# Reading a Nanobody Interface on a Thioredoxin-like Protein, One Substitution at a Time

The target is a thioredoxin-like fold domain-containing protein from the archaeon Aeropyrum; the sequence shown may be only one domain of it. The binder is a nanobody of 112 residues, numbered sequentially along the chain.

Target sequence: MVEATIYVGIDWRGRLAERVVREAAAILAREYGVPLEVSVVEIPSDSRESESRGLPVLMVDGIVVAEGRVPSIEEVVDGVFKMLEAARGVGPAGFPVFDDGVWDVVEEAIA

Starting binder sequence: EVQLVESGGGLVQAGGSLRLSCVASGIISKYDPMAWYRQPPGNERDWVATIAGVITLYADSVKGRFTVSRDNAKNTLYLQMNSLEPEDTATYYCWDEKRGIWGQGTLVTVSS

A model of the two together, with the target as the first chain:
Amino acid sequence: MVEATIYVGIDWRGRLAERVVREAAAILAREYGVPLEVSVVEIPSDSRESESRGLPVLMVDGIVVAEGRVPSIEEVVDGVFKMLEAARGVGPAGFPVFDDGVWDVVEEAIA
Amino acid sequence: EVQLVESGGGLVQAGGSLRLSCVASGIISKYDPMAWYRQPPGNERDWVATIAGVITLYADSVKGRFTVSRDNAKNTLYLQMNSLEPEDTATYYCWDEKRGIWGQGTLVTVSS
């Protein structure tokens, strides 16, 4: 199972980043049947301190997808599918992510 | 290269309304976070509101009075300000989170 971890401060960027990741998780589950486990790590920092620390930071299976800015829904979904493709790259019967039009649906959802 | 230009500021009586616009010179996705900030005279720039797709967020001081929206066809971000108070006097800036760019600002003065 792919896991997204988002590190957030106590500011609007943190509030938006968490909502973006959770909305991306809902899209993945609803449209593709792909579960995404979401972990939110709140760091007690104000807006200025959060900016200097490079928050928010989004990691998907330990890979940094975005830092120092709010990730887009597209970035979360793309990061998840890239990790699924990497995990399934050995098996030819893997989840049909990039060749099956799933990518087109993702782009449409975030457009 | 994207530039942001705010307009619609001016002098208004307390209790009045104004609508600010922020026009982007380049293509900006409707899901890219855009925000309004304001800088009261002699103070730091404060966050006001954010829009990303259907998500809107507001500072507590403006909830219920201000509405952020966007017109994707016109590549324009709006801030509808109602029930204005003298404390709302500030230079208002739009912010593109993805690109890290500010507009030039538009002055709003609320009198009485």

The starting design sits on a helical surface of the target that mixes greasy and positively charged residues. Trp12 and Leu16 offer nonpolar surface, while Arg13, Arg15, Arg19 and Arg48 bring positive charge. From the binder, Pro33, Ala52, Ile55 and Leu57 cover Leu16, Thr50 and Trp47 meet Trp12, and Glu97 and Glu44 form salt bridges with Arg13 and Arg48.

The structures and the direction of every binding change here are computed predictions; no measurement has confirmed them. Each trial modifies the running best, which at first is the starting design.

## Trial 1: K30R

Claim: the K30R variant, altered in CDR1, is a better binder than the running best. Agree or disagree?

Prediction: Disagree; it binds about equally well, and the running best stays. Neither Lys30 nor Arg30 holds a steady contact with the target. The swap also keeps the positive charge, so little change is a reasonable inference.

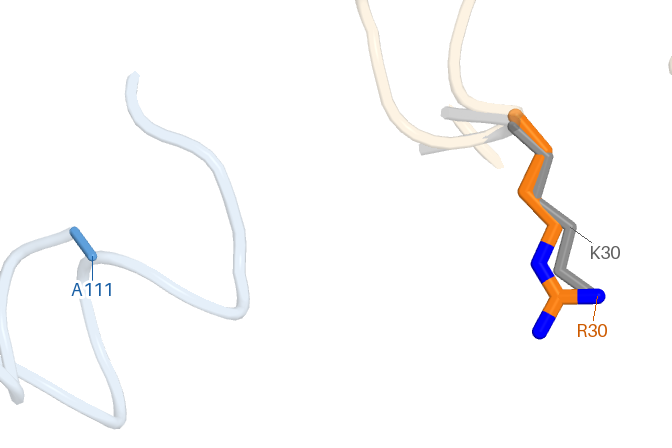
Close-up of K30R near the target's Ala111, with the old side chain gray, the new one orange and the target blue. In every panel, a dashed line is a polar contact in that particular model; only those that persist from model to model count as bonds in the text.

## Trial 2: E97V

Which better describes the E97V variant, altered in CDR3: a stronger binder than the running best, or a weaker one?

Prediction: A weaker one, by a large margin; the substitution is dropped. Glu97 touches the target's Trp12 and Arg13, forms a salt bridge with Arg13 and hydrogen-bonds to the backbone of Val70. The variant has no reliable modelled pose, but valine is uncharged and cannot replace that salt bridge, which probably contributes to the loss.

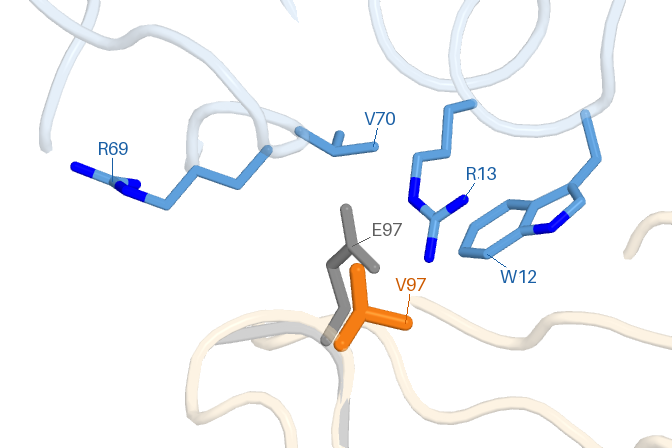
E97V laid onto the earlier design's pose, with the target's Trp12, Arg13, Arg69 and Val70.

## Trial 3: P33R and L57Y

Relative to the running best, would P33R in CDR1 together with L57Y in CDR2 be expected to raise or lower binding to the target?

Prediction: Lower it; the running best is kept. Pro33 rests against the target's Leu16 and Val70, and Leu57 against Arg15 and Leu16. No trustworthy pose shows what replaces these contacts. Arginine puts charge where a nonpolar side chain met nonpolar neighbours, a plausible cost, but the pair cannot be separated.

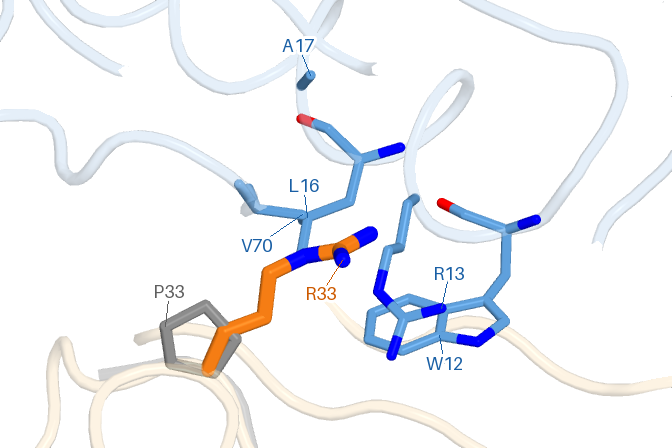
P33R laid onto the earlier design's pose, with the target's Trp12, Arg13, Leu16, Ala17 and Val70.

## Trial 4: Y31R and Y58E

Does the pair Y31R, in CDR1, and Y58E, in CDR2, favour binding or disfavour it?

Prediction: Neither, it seems; binding is about the same and the pair is not adopted. Tyr31 has no steady contact, whereas Arg31 forms a salt bridge with the target's Asp100 and touches Trp103 and Glu107. Residue 58 only grazes Arg15, as tyrosine or as glutamate. Elsewhere, Lys30 gains a salt bridge with Asp104, but Glu97 loses its hydrogen bond to the backbone of Val70. Gains and losses may roughly cancel.

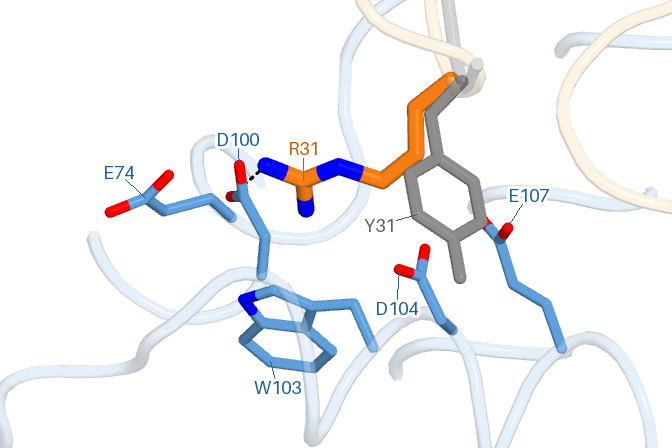
Y31R, with the old binder laid onto the new pose, beside the target's Glu74, Asp100, Trp103, Asp104 and Glu107.

## Trial 5: A35L and E97R

Tell me whether the variant with A35L, in CDR1, and E97R, in CDR3, gains or loses affinity for the target.

Prediction: It loses affinity, and heavily; neither change is kept. Ala35 lightly touches the target's Trp12, while Glu97 has the salt bridge with Arg13. Without a dependable pose, the new contacts are unknown. Arginine at 97 would set like charge near Arg13, a likely part of the penalty, though A35L may share the blame.

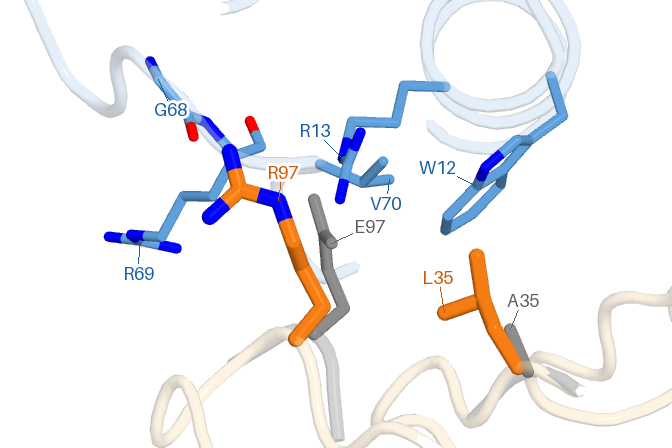
E97R and A35L laid onto the earlier design's pose, with the target's Trp12, Arg13, Gly68, Arg69 and Val70.

## Trial 6: P33L and T50L

Would P33L, in CDR1, with T50L, in CDR2, tighten or loosen the grip on the target?

Prediction: Loosen it, by a large margin; the running best stands. Pro33 meets the target's Leu16 and Val70, and Thr50 meets Trp12. Leucine is nonpolar and might seem at home here, yet the model finds no convincing pose. The contacts do not explain the size of the loss or assign it to either substitution.

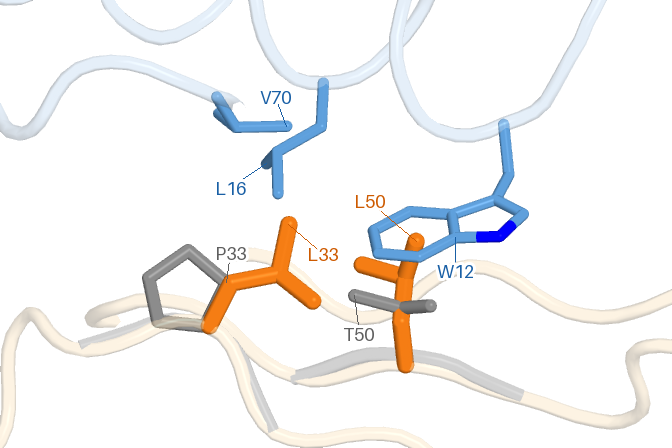
P33L and T50L laid onto the earlier design's pose, with the target's Trp12, Leu16 and Val70.

## Trial 7: I55F and L57V

Claim: the variant carrying I55F and L57V, both in CDR2, is a better binder than the running best. Agree or disagree?

Prediction: Disagree; it binds worse, and both residues revert. Ile55 covers the target's Leu16 and Arg19, and Leu57 covers Arg15 and Leu16. All four side chains are nonpolar, so polarity is not the issue. The change in size may disturb the fit, but the variant's pose is too uncertain to show how.

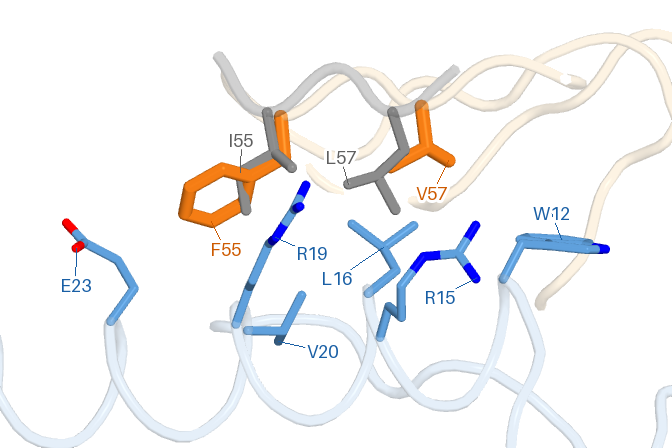
I55F and L57V near the target's Trp12, Arg15, Leu16, Arg19, Val20 and Glu23.

## Trial 8: A35F

Which better describes the A35F variant, altered in CDR1: a stronger binder than the running best, or a weaker one?

Prediction: A weaker one, and by far; Ala35 remains. The small alanine makes only slight contact with the target's Trp12. Phenylalanine is much larger, and a lack of room is a reasonable inference, though no reliable pose confirms it.

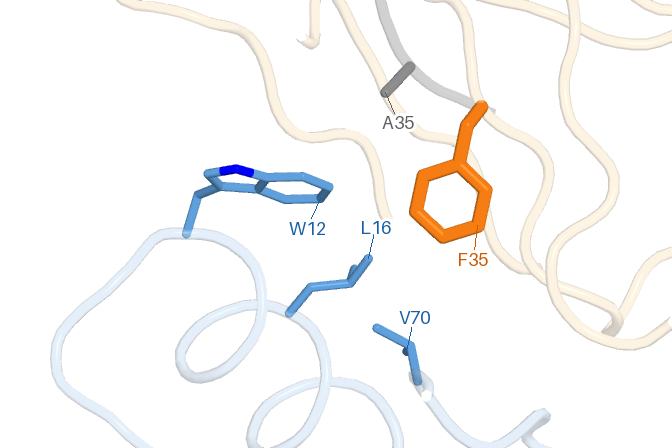
A35F near the target's Trp12, Leu16 and Val70.

## Trial 9: Y31V

Relative to the running best, would Y31V in CDR1 be expected to raise or lower binding to the target?

Prediction: Raise it, by a large margin; Val31 is carried forward in a new running best. Neither Tyr31 nor Val31 holds a steady contact. Elsewhere, Pro33 trades the target's Val70 for Trp12, the backbone of Tyr58 gains a hydrogen bond to Arg15, and Glu97 loses its bond to the backbone of Val70. These modest shifts do not account for so large a gain.

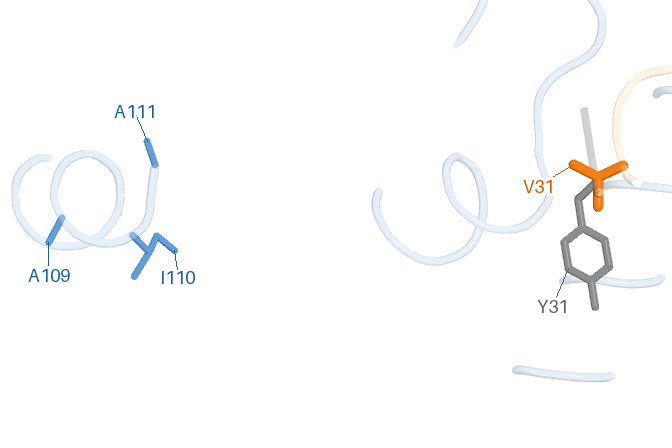
Y31V near the target's Ala109, Ile110 and Ala111.

## Trial 10: G53Y

Does G53Y, in CDR2 and now alongside Val31, favour binding or disfavour it?

Prediction: Disfavours it; Gly53 is retained. Glycine makes no steady contact, while Tyr53 touches the target's Ile110 and hydrogen-bonds to the backbone of Glu107. Lys30 also gains a salt bridge with Glu107. The contacts alone would suggest improvement, so they leave this result unexplained.

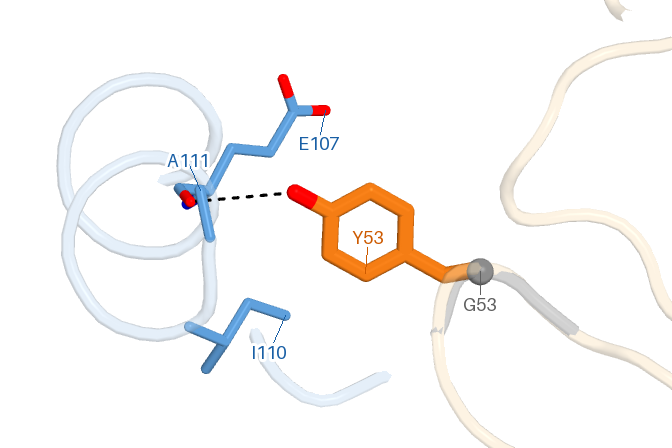
G53Y, with the old binder laid onto the new pose, beside the target's Glu107, Ile110 and Ala111.

## Trial 11: V54K and E97D

Tell me whether the variant with V54K, in CDR2, and E97D, in CDR3, gains or loses affinity for the target.

Prediction: Neither; affinity is about unchanged, and the running best stays as it was. Lys54 gains contact with the target's Ala111, where Val54 had nothing steady. Asp97 keeps the salt bridge with Arg13 and the contact with Trp12, but no longer lies along Arg13 as Glu97 does. Retaining the negative charge probably helps this pair hold level.

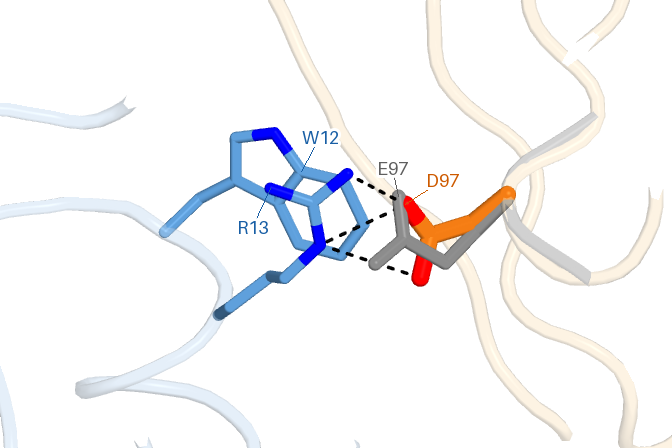
E97D, with the old binder laid onto the new pose, beside the target's Trp12 and Arg13.

## Trial 12: V31K and G53Y

Would V31K, in CDR1, with G53Y, in CDR2, tighten or loosen the grip on the target?

Prediction: Tighten it; Lys31 and Tyr53 both enter the running best. Val31 and Gly53 have no steady contacts. Lys31 now touches the target's Trp103, while Tyr53 meets Ile73 and Ile110 and hydrogen-bonds to Glu74 and to the backbone of Ile73. Lys30 also reaches Glu107, and Glu44 pairs with Arg48. Tyr53 beside Val31 was predicted to be worse, so its value seems to depend on its surroundings; V31K alone is untested.

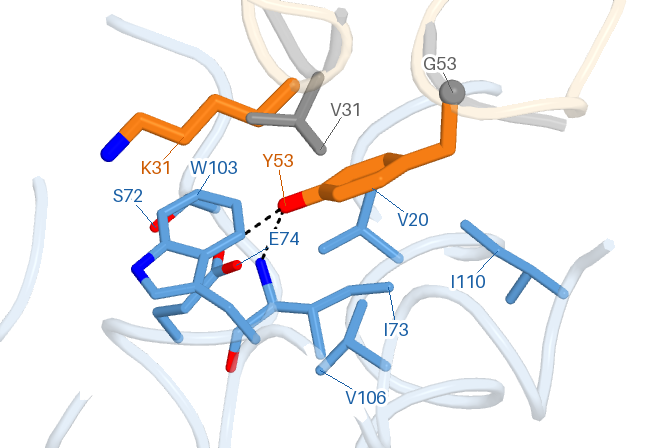
G53Y and V31K, with the old binder laid onto the new pose, beside the target's Val20, Ser72, Ile73, Glu74, Trp103, Val106 and Ile110.

## Trial 13: L57R and E97Q

Claim: the variant with L57R, in CDR2, and E97Q, in CDR3, is a better binder than the running best. Agree or disagree?

Prediction: Disagree; it binds far worse, and neither substitution is kept. Leu57 lies against the target's Trp12, Arg15 and Leu16, and Glu97 holds its salt bridge with Arg13. The variant's pose is unreliable. Still, Arg57 would add positive charge near Arg15, and neutral Gln97 cannot form the salt bridge; either could contribute.

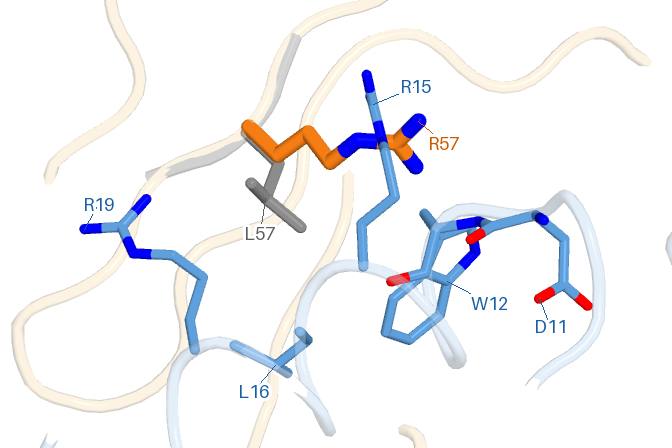
L57R laid onto the earlier design's pose, with the target's Asp11, Trp12, Arg15, Leu16 and Arg19.

## Trial 14: V54K and K98R

Which better describes the variant with V54K, in CDR2, and K98R, in CDR3: a stronger binder than the running best, or a weaker one?

Prediction: A stronger binder; Lys54 and Arg98 are carried forward. Val54 only grazes the target's Ile110 and Ala111, whereas Lys54 makes fuller contact with both and hydrogen-bonds to the backbone of Ala111. Ile55 also gains Val20. Residue 98 has no steady contact before or after. The new contacts at 54 may help, but the pair was not split.

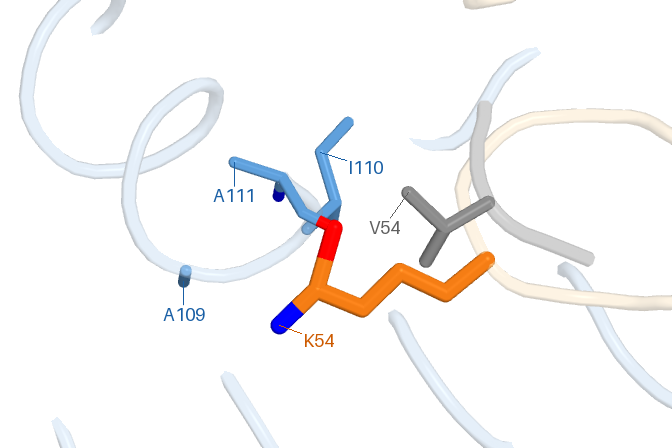
V54K near the target's Ala109, Ile110 and Ala111.

## Trial 15: L57F

Relative to the running best, would L57F in CDR2 be expected to raise or lower binding to the target?

Prediction: Lower it, by a large margin; Leu57 stays. Phe57 keeps the contacts with the target's Arg15 and Leu16 and adds Trp12, but the whole pose shifts. Asp46 gains a salt bridge with Arg48, while Tyr53 loses its bond to the backbone of Ile73, Lys54 leaves Ile110 and Ile55 leaves Leu16. The larger ring probably upsets neighbouring contacts more than it helps its own.

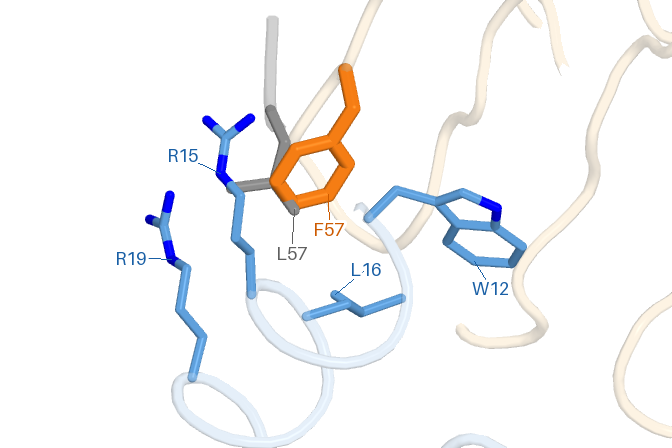
L57F near the target's Trp12, Arg15, Leu16 and Arg19.

## Trial 16: A52I and K54R

Does the pair A52I and K54R, both in CDR2, favour binding or disfavour it?

Prediction: Disfavours it, strongly; Ala52 and Lys54 remain. Ala52 sits against the target's Leu16, and Lys54 contacts Ile110 and Ala111, with a hydrogen bond to the backbone of Ala111. Arg54 keeps the positive charge, so charge loss cannot be the cause. Isoleucine's extra bulk at 52 may be, but no dependable pose settles it.

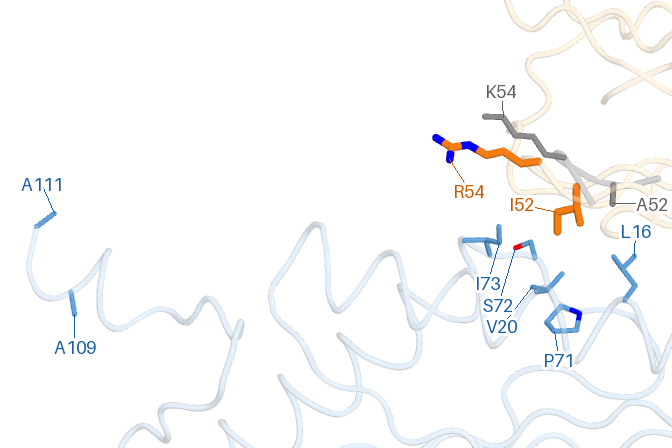
K54R and A52I near the target's Leu16, Val20, Pro71, Ser72, Ile73, Ala109 and Ala111.

## The final design

The overall best is the design from Trial 14. It differs from the start by Y31K, G53Y, V54K and K98R, and is predicted to bind far better.

Final binder sequence: EVQLVESGGGLVQAGGSLRLSCVASGIISKKDPMAWYRQPPGNERDWVATIAYKITLYADSVKGRFTVSRDNAKNTLYLQMNSLEPEDTATYYCWDERRGIWGQGTLVTVSS

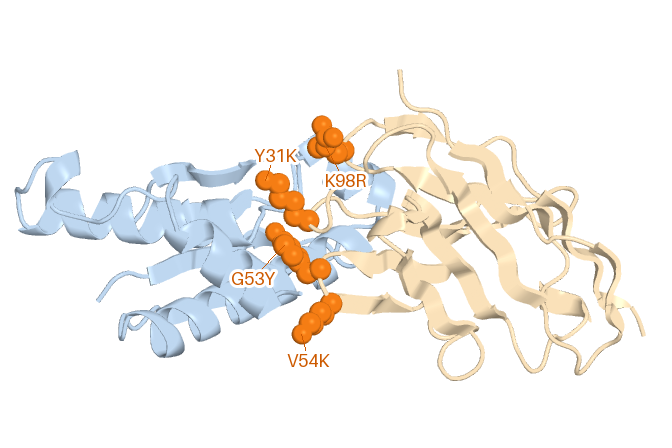
The whole final complex, with the target pale blue, the binder pale orange and the side chains that differ from the start shown as orange spheres.

## What this target wants from a binder

The predictions favor a negative charge at 97, facing the target's Arg13. Valine alone is far worse there, and arginine and glutamine fail within pairs; aspartate, also in a pair, holds level. Leucine suits 57, against Arg15 and Leu16: phenylalanine alone is far worse, and tyrosine, valine and arginine all appear in losing pairs.

Near Trp12 and Leu16, the predictions favor keeping Pro33, Thr50, Ala52 and Ile55, though their replacements were tried only in pairs. Ala35 should stay small, since phenylalanine alone is strongly disfavoured.

At the edge of the site, Tyr53 and Lys54 reach Ile73, Ile110 and Ala111. Tyrosine at 53 is favoured with Lys31 but not with Val31, and lysine at 54 wins only alongside Arg98. At 31, replacing tyrosine with valine brings a large predicted gain that the contacts do not explain. Above all, avoid losing the negative charge at 97, adding bulk at 35, or disturbing Leu57.